# Designing a minibinder for fructoselysine 6-phosphate deglycase

The target is the SIS domain of fructoselysine 6-phosphate deglycase from Shigella flexneri. Its site is a mostly helical surface that mixes hydrophobic and charged side chains, bordered by loops.

Target sequence: IVEEMVKRDIDRIYFVACGSPLNAAQTAKHLADRFSDLQVYAISGWEFCDNTPYRLDDRCAVIGVSDYGKTEEVIKALELGRACGALTAAFTKRADSPITSAAEFSIDYQADCIWEIHLLLCYSVVLEMITRLAP

Starting minibinder, 72 residues: DLRAFKKKLEKYSPKQRERMLEIAEFIAEENGWEYEDDEENGAVIIYSSKSAEYVLVLYVKNGRIRARVVKN

This is the structural model for those sequences.
């Protein structure tokens, strides 16, 4: 996924989730803010759908996080992003879930430790982008 | 598989090490997590004090700092 984000010159990343995954995304945003000019946003699925970003375009990535792949507002956010030309990706435990159909890319994770895995995944995406864009 | 992953890594330079440790310290302080500097393998390993089933590894490949989530 990160290789594709670099190829498309992605400069804005929207993590869209609810609950615990959203908190993880917000924490990963702090890392981006501390070490780079990479624009990272953590937005609830509700807010993203109600107040869709004005400049959602093909320079954006929308990354939806849903453990069971059924969170409707996150799925809708991915659909909105895809319709605007944004790169879309889903992080989920269920590769056969509805969220994987809504996104161009999906990464399935199989971890019993849900609290840490969301943060680790969000951190890895942010760090890979930071180190590739501004070494 | 952390042990297998570490066997393939490049050594880091002093400047790369300093940068990787800055990142690791920030992450650890933000979350109450821990980190380990594995100088022998050129890796900085960041993990939760409650669970190390998965860890975040900072390493170098082709002269660039990289990050990967690795199962311990």
């Amino acid at each position: 996924i990160v290789e594709e984000m670099v190829k498309r010159d992605i400069d804005r990343i929207y993590f869209v989730a609810c609950g615990s995954p959203l908190n993880a995304a917000q924490t990963a945003k702090h890392l981006a803010d501390r070490f780079s000019d990479l624009q990272v946003y953590a937005i609830s699925g509700w807010e993203f759908c109600d107040n869709t970003p004005y400049r959602l375009d093909d320079r954006c990535a929308v990354i939806g996080v849903s453990d069971y792949g059924k969170t409707e507002e996150v799925i809708k956010a991915l659909e909105l992003g895809r319709a605007c030309g944004a790169l879309t990706a889903a992080f989920t435990k269920r590769a056969d879930s509805p969220i994987t159909s809504a996104a161009e890319f999906s990464i399935d994770y199989q971890a019993d430790c849900i609290w840490e895995i969301h943060l680790l995944l969000c951190y890895s995406v942010v760090l890979e982008m930071i180190t590739r864009l501004a070494p | 598989d952390l042990r297998a992953f570490k066997k393939k890594l490049e050594k880091y330079s002093p400047k790369q090490r300093e940068r990787m440790l800055e990142i690791a310290e920030f992450i650890a302080e933000e979350n109450g997590w821990e980190y380990e500097d594995d100088e022998e393998n050129g890796a900085v390993i960041i993990y939760s004090s409650k669970s190390a089933e998965y860890v975040l590894v900072l390493y170098v490949k082709n002269g660039r700092i990289r990050a990967r989530v690795v199962k311990n």

All structures and binding outcomes here are computational predictions, and none is measured. Each variant is made from, and compared with, the best design so far. Mutations always refer to the binder.

## The binder's sheet and helix 2

Q: What does R64L/A67H, in strand 4, do?

A: Predicted affinity is about unchanged. L64 still touches target P135 but loses arginine's hydrogen bond to the target T131 backbone. H67 keeps alanine's target partners, L127 and E128, and also reaches S124. The binder shifts its seating, and gains and losses may cancel. The starting design stays.

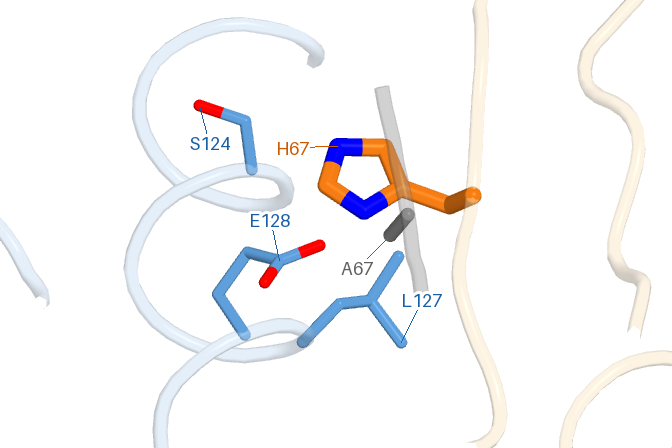
A67H beside target S124, L127 and E128, with the old side chain gray, the new one orange and target residues blue. Here and below, any dashes link polar atoms that lie close in one sampled model; the text counts only contacts that most of the models share.

Q: How does R19F/E36S, in helix 2 and strand 1, fare?

A: The pair is predicted to be tolerated, without gain, and is not kept. Phenylalanine rests against target F35, as arginine does, so the ring apparently adds little here. Position 36 has no lasting target contact either way.

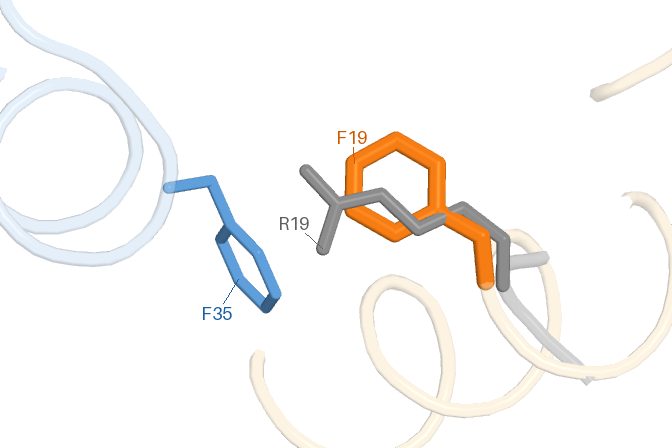
R19F beside target F35.

Q: What follows from L56I/R66Y, in strands 3 and 4?

A: Predicted affinity holds roughly level. I56 stays against target Y123 and L127 while exchanging S124 for L120. Y66 gives up the salt bridge to target E128 but lies against target R132 without arginine's like charge, a possible compensation. Neither mutation is retained.

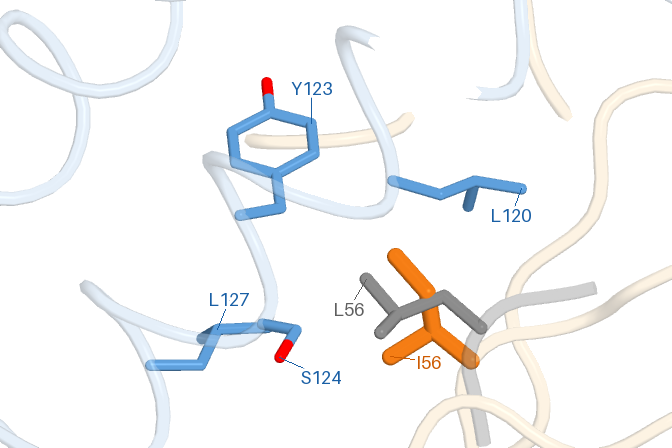
L56I among target L120, Y123, S124 and L127.

Q: What about S48N/R64Y, in a loop and strand 4?

A: This variant is predicted to be tolerated, but no better, and is set aside. Asparagine, polar like serine, preserves the hydrogen bond to target E116. Y64 leaves target T131 and P135 to lean on R132.

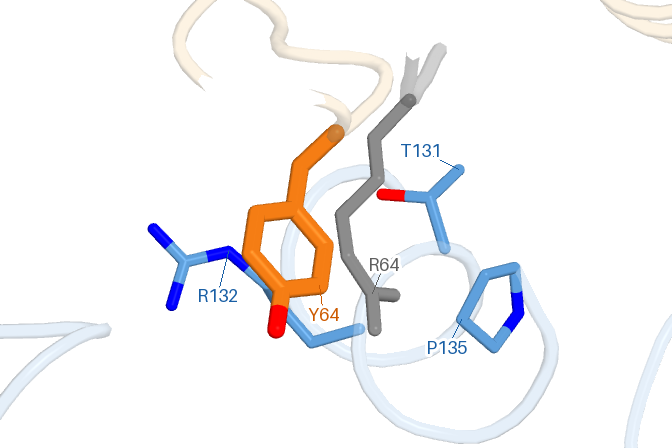
R64Y near target T131, R132 and P135.

Q: What does I23F, in helix 2, do?

A: Predicted affinity increases greatly. Isoleucine touches target F35 and L127, whereas phenylalanine keeps both and extends to T131. The larger ring probably fills this mostly hydrophobic space between target helices more completely. I23F is carried forward.

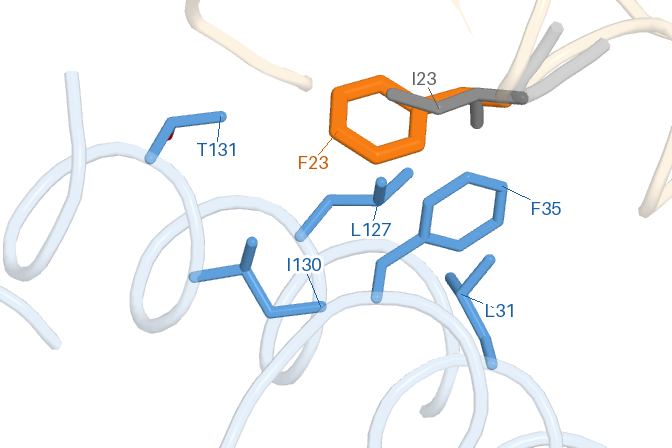
I23F among target L31, F35, L127, I130 and T131.

## Loops and outlying positions

Q: How does A52G/R68K, in a loop and strand 4, compare?

A: Predicted affinity hardly moves. Neither position holds a steady target contact before or after, which may be why losing a methyl group and exchanging positive side chains matter little. Both mutations are dropped.

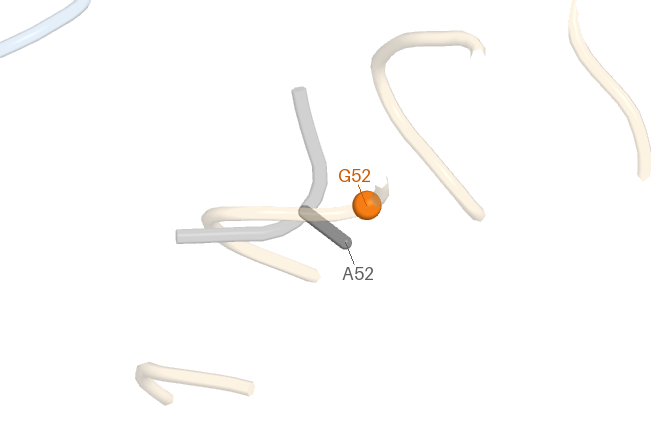
A52G, with no target residue near enough to draw.

Q: What happens with A52G/R64Q, in the same loop and strand?

A: Predicted affinity decreases, and the variant is discarded. G52 remains out of contact, while Q64 touches target R132 and removes a like-charge pairing with it. That looks harmless, so the contacts do not explain the decline.

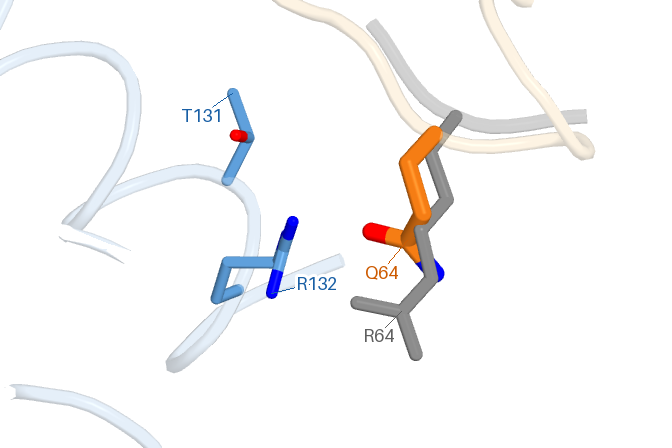
R64Q beside target T131 and R132.

Q: What is the effect of the loop mutation N62D?

A: It is predicted to be tolerated, with no net benefit. Neither asparagine nor aspartate engages the target steadily, so the new charge presumably has little to act on. The design with I23F alone still leads.

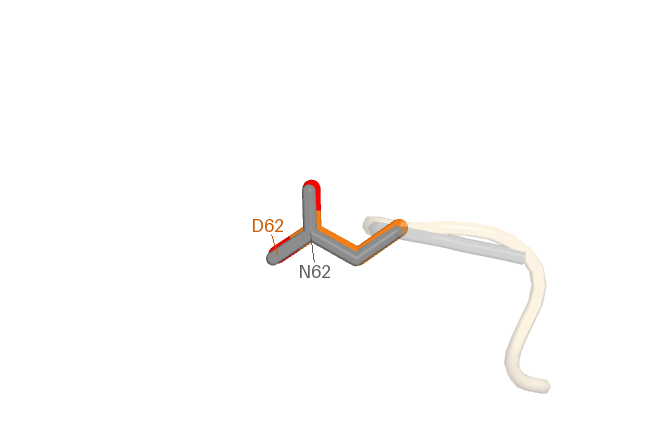
N62D, with no target residue close enough to show.

Q: How does R17K/F23L, in helix 2, fare?

A: The pair is predicted to be damaging and is not kept. Position 17 has no stable target contact in either form. L23 retains target F35 and L127 but loses T131. The smaller side chain is the likelier cause, though this variant does not isolate it.

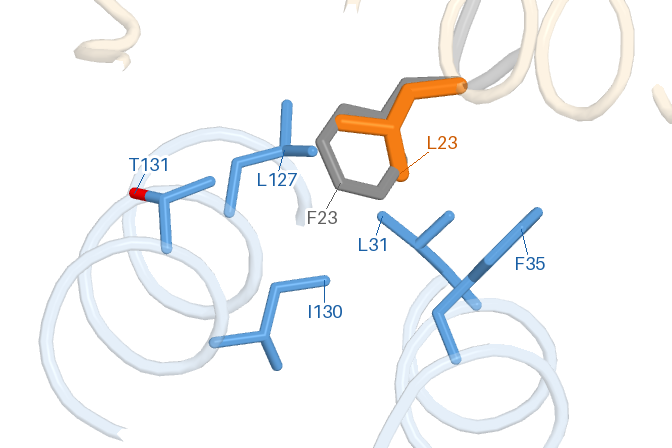
F23L among target L31, F35, L127, I130 and T131.

Q: What do the adjacent loop mutations K50E/S51N do?

A: Predicted affinity increases slightly. K50 grazes target E116 and S51 touches target C113, while neither replacement keeps a steady contact. However, binder E53 now settles against target A111 and D112, and binder F23 reaches target I130, suggesting an indirect benefit. Both mutations join I23F, with their separate contributions unknown.

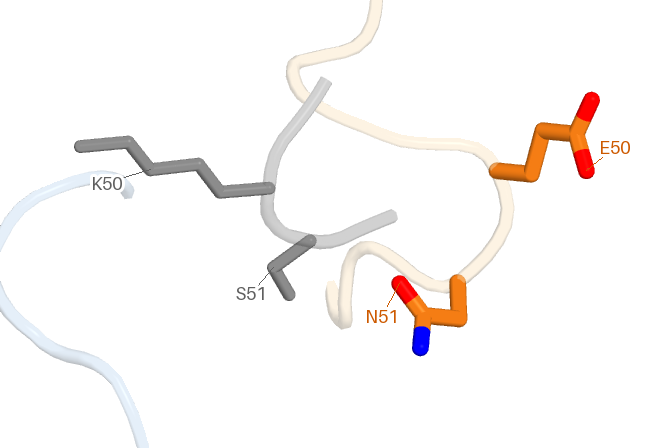
K50E/S51N, with the old binder overlaid on the new pose and no target residue near enough to draw.

Q: What comes of W33F/R64Q, in a loop and strand 4?

A: The pair is predicted to be slightly advantageous, and both are carried forward. W33 contacts target L119 and L120, while the smaller F33 contacts target W115 and L119, perhaps a better aromatic fit. Position 64 only brushes the target before and after. R64Q has now appeared in both a decline and a gain, and neither mutation can be credited alone.

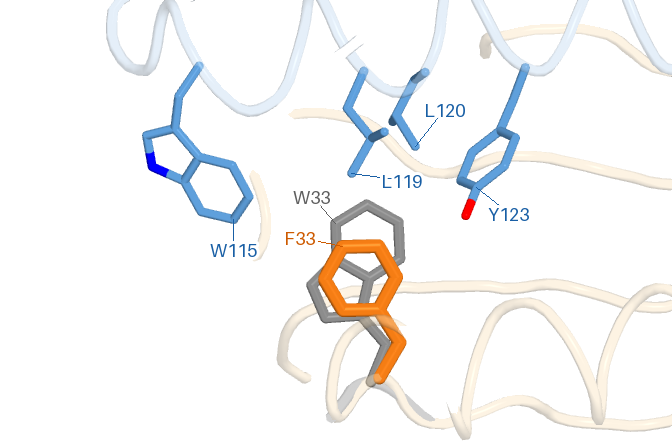
W33F among target W115, L119, L120 and Y123.

Q: What does the loop mutation E53D do?

A: Predicted affinity decreases. E53 lies against target A111 and D112 and hydrogen-bonds to the backbone of target D112 and C113, despite D112's like charge. Aspartate holds none of these contacts. It has the same charge but is one carbon shorter, so reach is probably what matters. E53 stays.

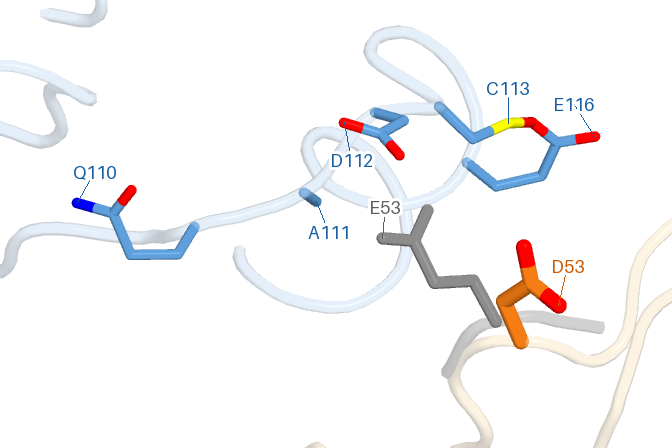
E53D near target Q110, A111, D112, C113 and E116.

## The contact faces of helix 2 and strand 4

Q: What does F23L, in helix 2, do by itself?

A: Predicted affinity decreases sharply. Leucine keeps target F35 and L127 but loses I130 and T131. Both leucine and isoleucine fall short of phenylalanine, suggesting that this position needs the ring's size and shape as well as hydrophobicity. F23 is retained.

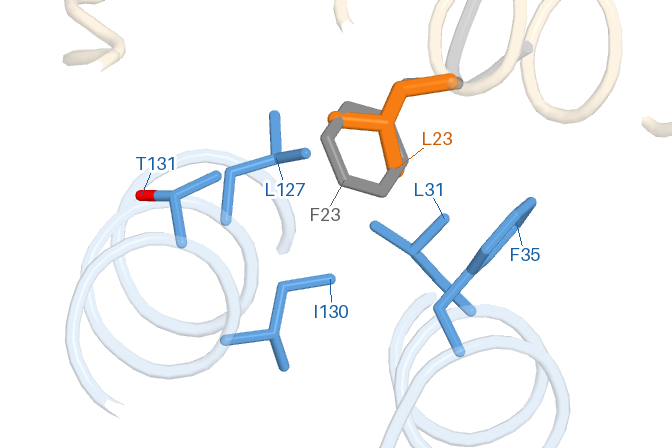
F23L beside target L31, F35, L127, I130 and T131.

Q: How does F26M/R66E, in helix 2 and strand 4, compare?

A: It is predicted to be severely damaging and is discarded. M26 still touches target H30, L31, R34 and F35, but a flexible chain may cover them less well than a flat ring. E66 trades the salt bridge with target E128 for one with R132 and sits near the like charges of target E3 and E128. Either mutation, or both, could be responsible.

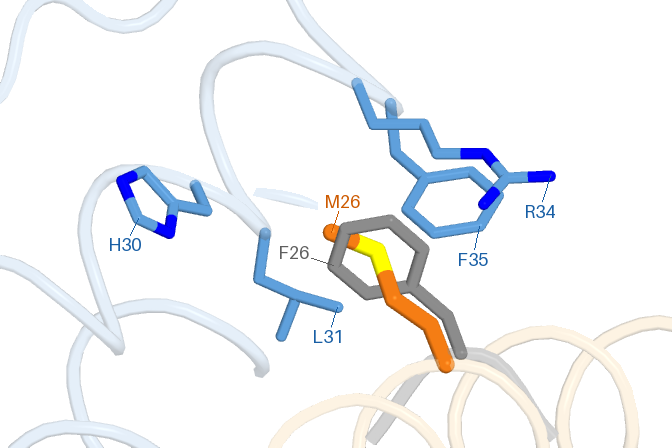
F26M against target H30, L31, R34 and F35.

Q: What happens with E30Q/R66M, in the same helix and strand?

A: Predicted affinity is essentially unchanged, and the pair is not adopted. Q30 replaces a hydrogen bond to target H30 with bonds to target Y123 and the T27 backbone. M66 touches target E128 without a salt bridge. As with Y66, this suggests that the bridge is dispensable.

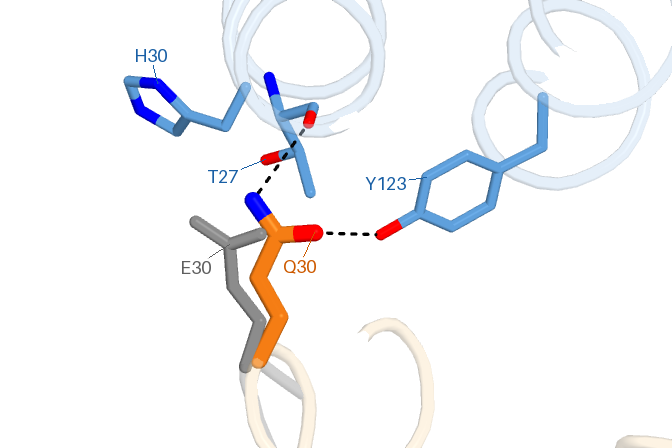
E30Q beside target T27, H30 and Y123.

## The whole interface

The best design overall carries I23F/W33F/K50E/S51N/R64Q, and its predicted affinity is far above that of the start, with a confidently modelled interface.

Final sequence: DLRAFKKKLEKYSPKQRERMLEFAEFIAEENGFEYEDDEENGAVIIYSSENAEYVLVLYVKNGQIRARVVKN

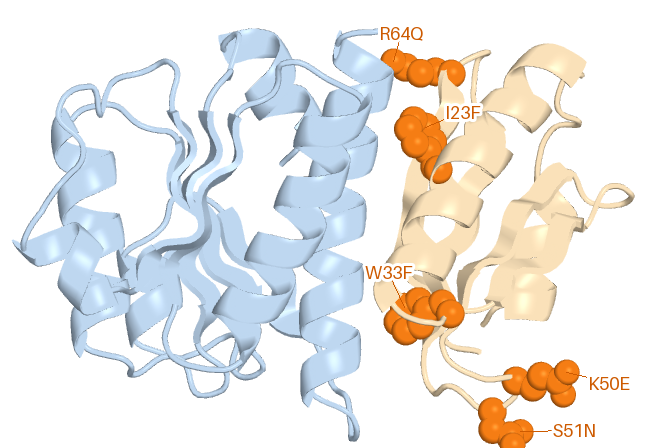
The final complex, with the target pale blue, the binder pale orange and the side chains of I23F/W33F/K50E/S51N/R64Q as orange spheres.

Above all, the predictions favor phenylalanine at binder position 23, spanning target F35, L127, I130 and T131. They also favor glutamate at 53, long enough to reach the backbone of target D112 and C113. Aromatic residues at binder positions 26 (against target H30, L31, R34 and F35) and 33 (against target W115 and L119) appear suitable, though that evidence comes from paired mutations.

The modelled interface also uses a hydrophobic side chain at binder position 56, polar ones at 30 and 48, and backbone hydrogen bonds from strand 4 to target E128 and T131. Binder positions 19, 62 and 68 accept the substitutions tried. The predictions argue against smaller aliphatic residues at 23, shortening E53, and combining methionine at 26 with a negative charge at 66.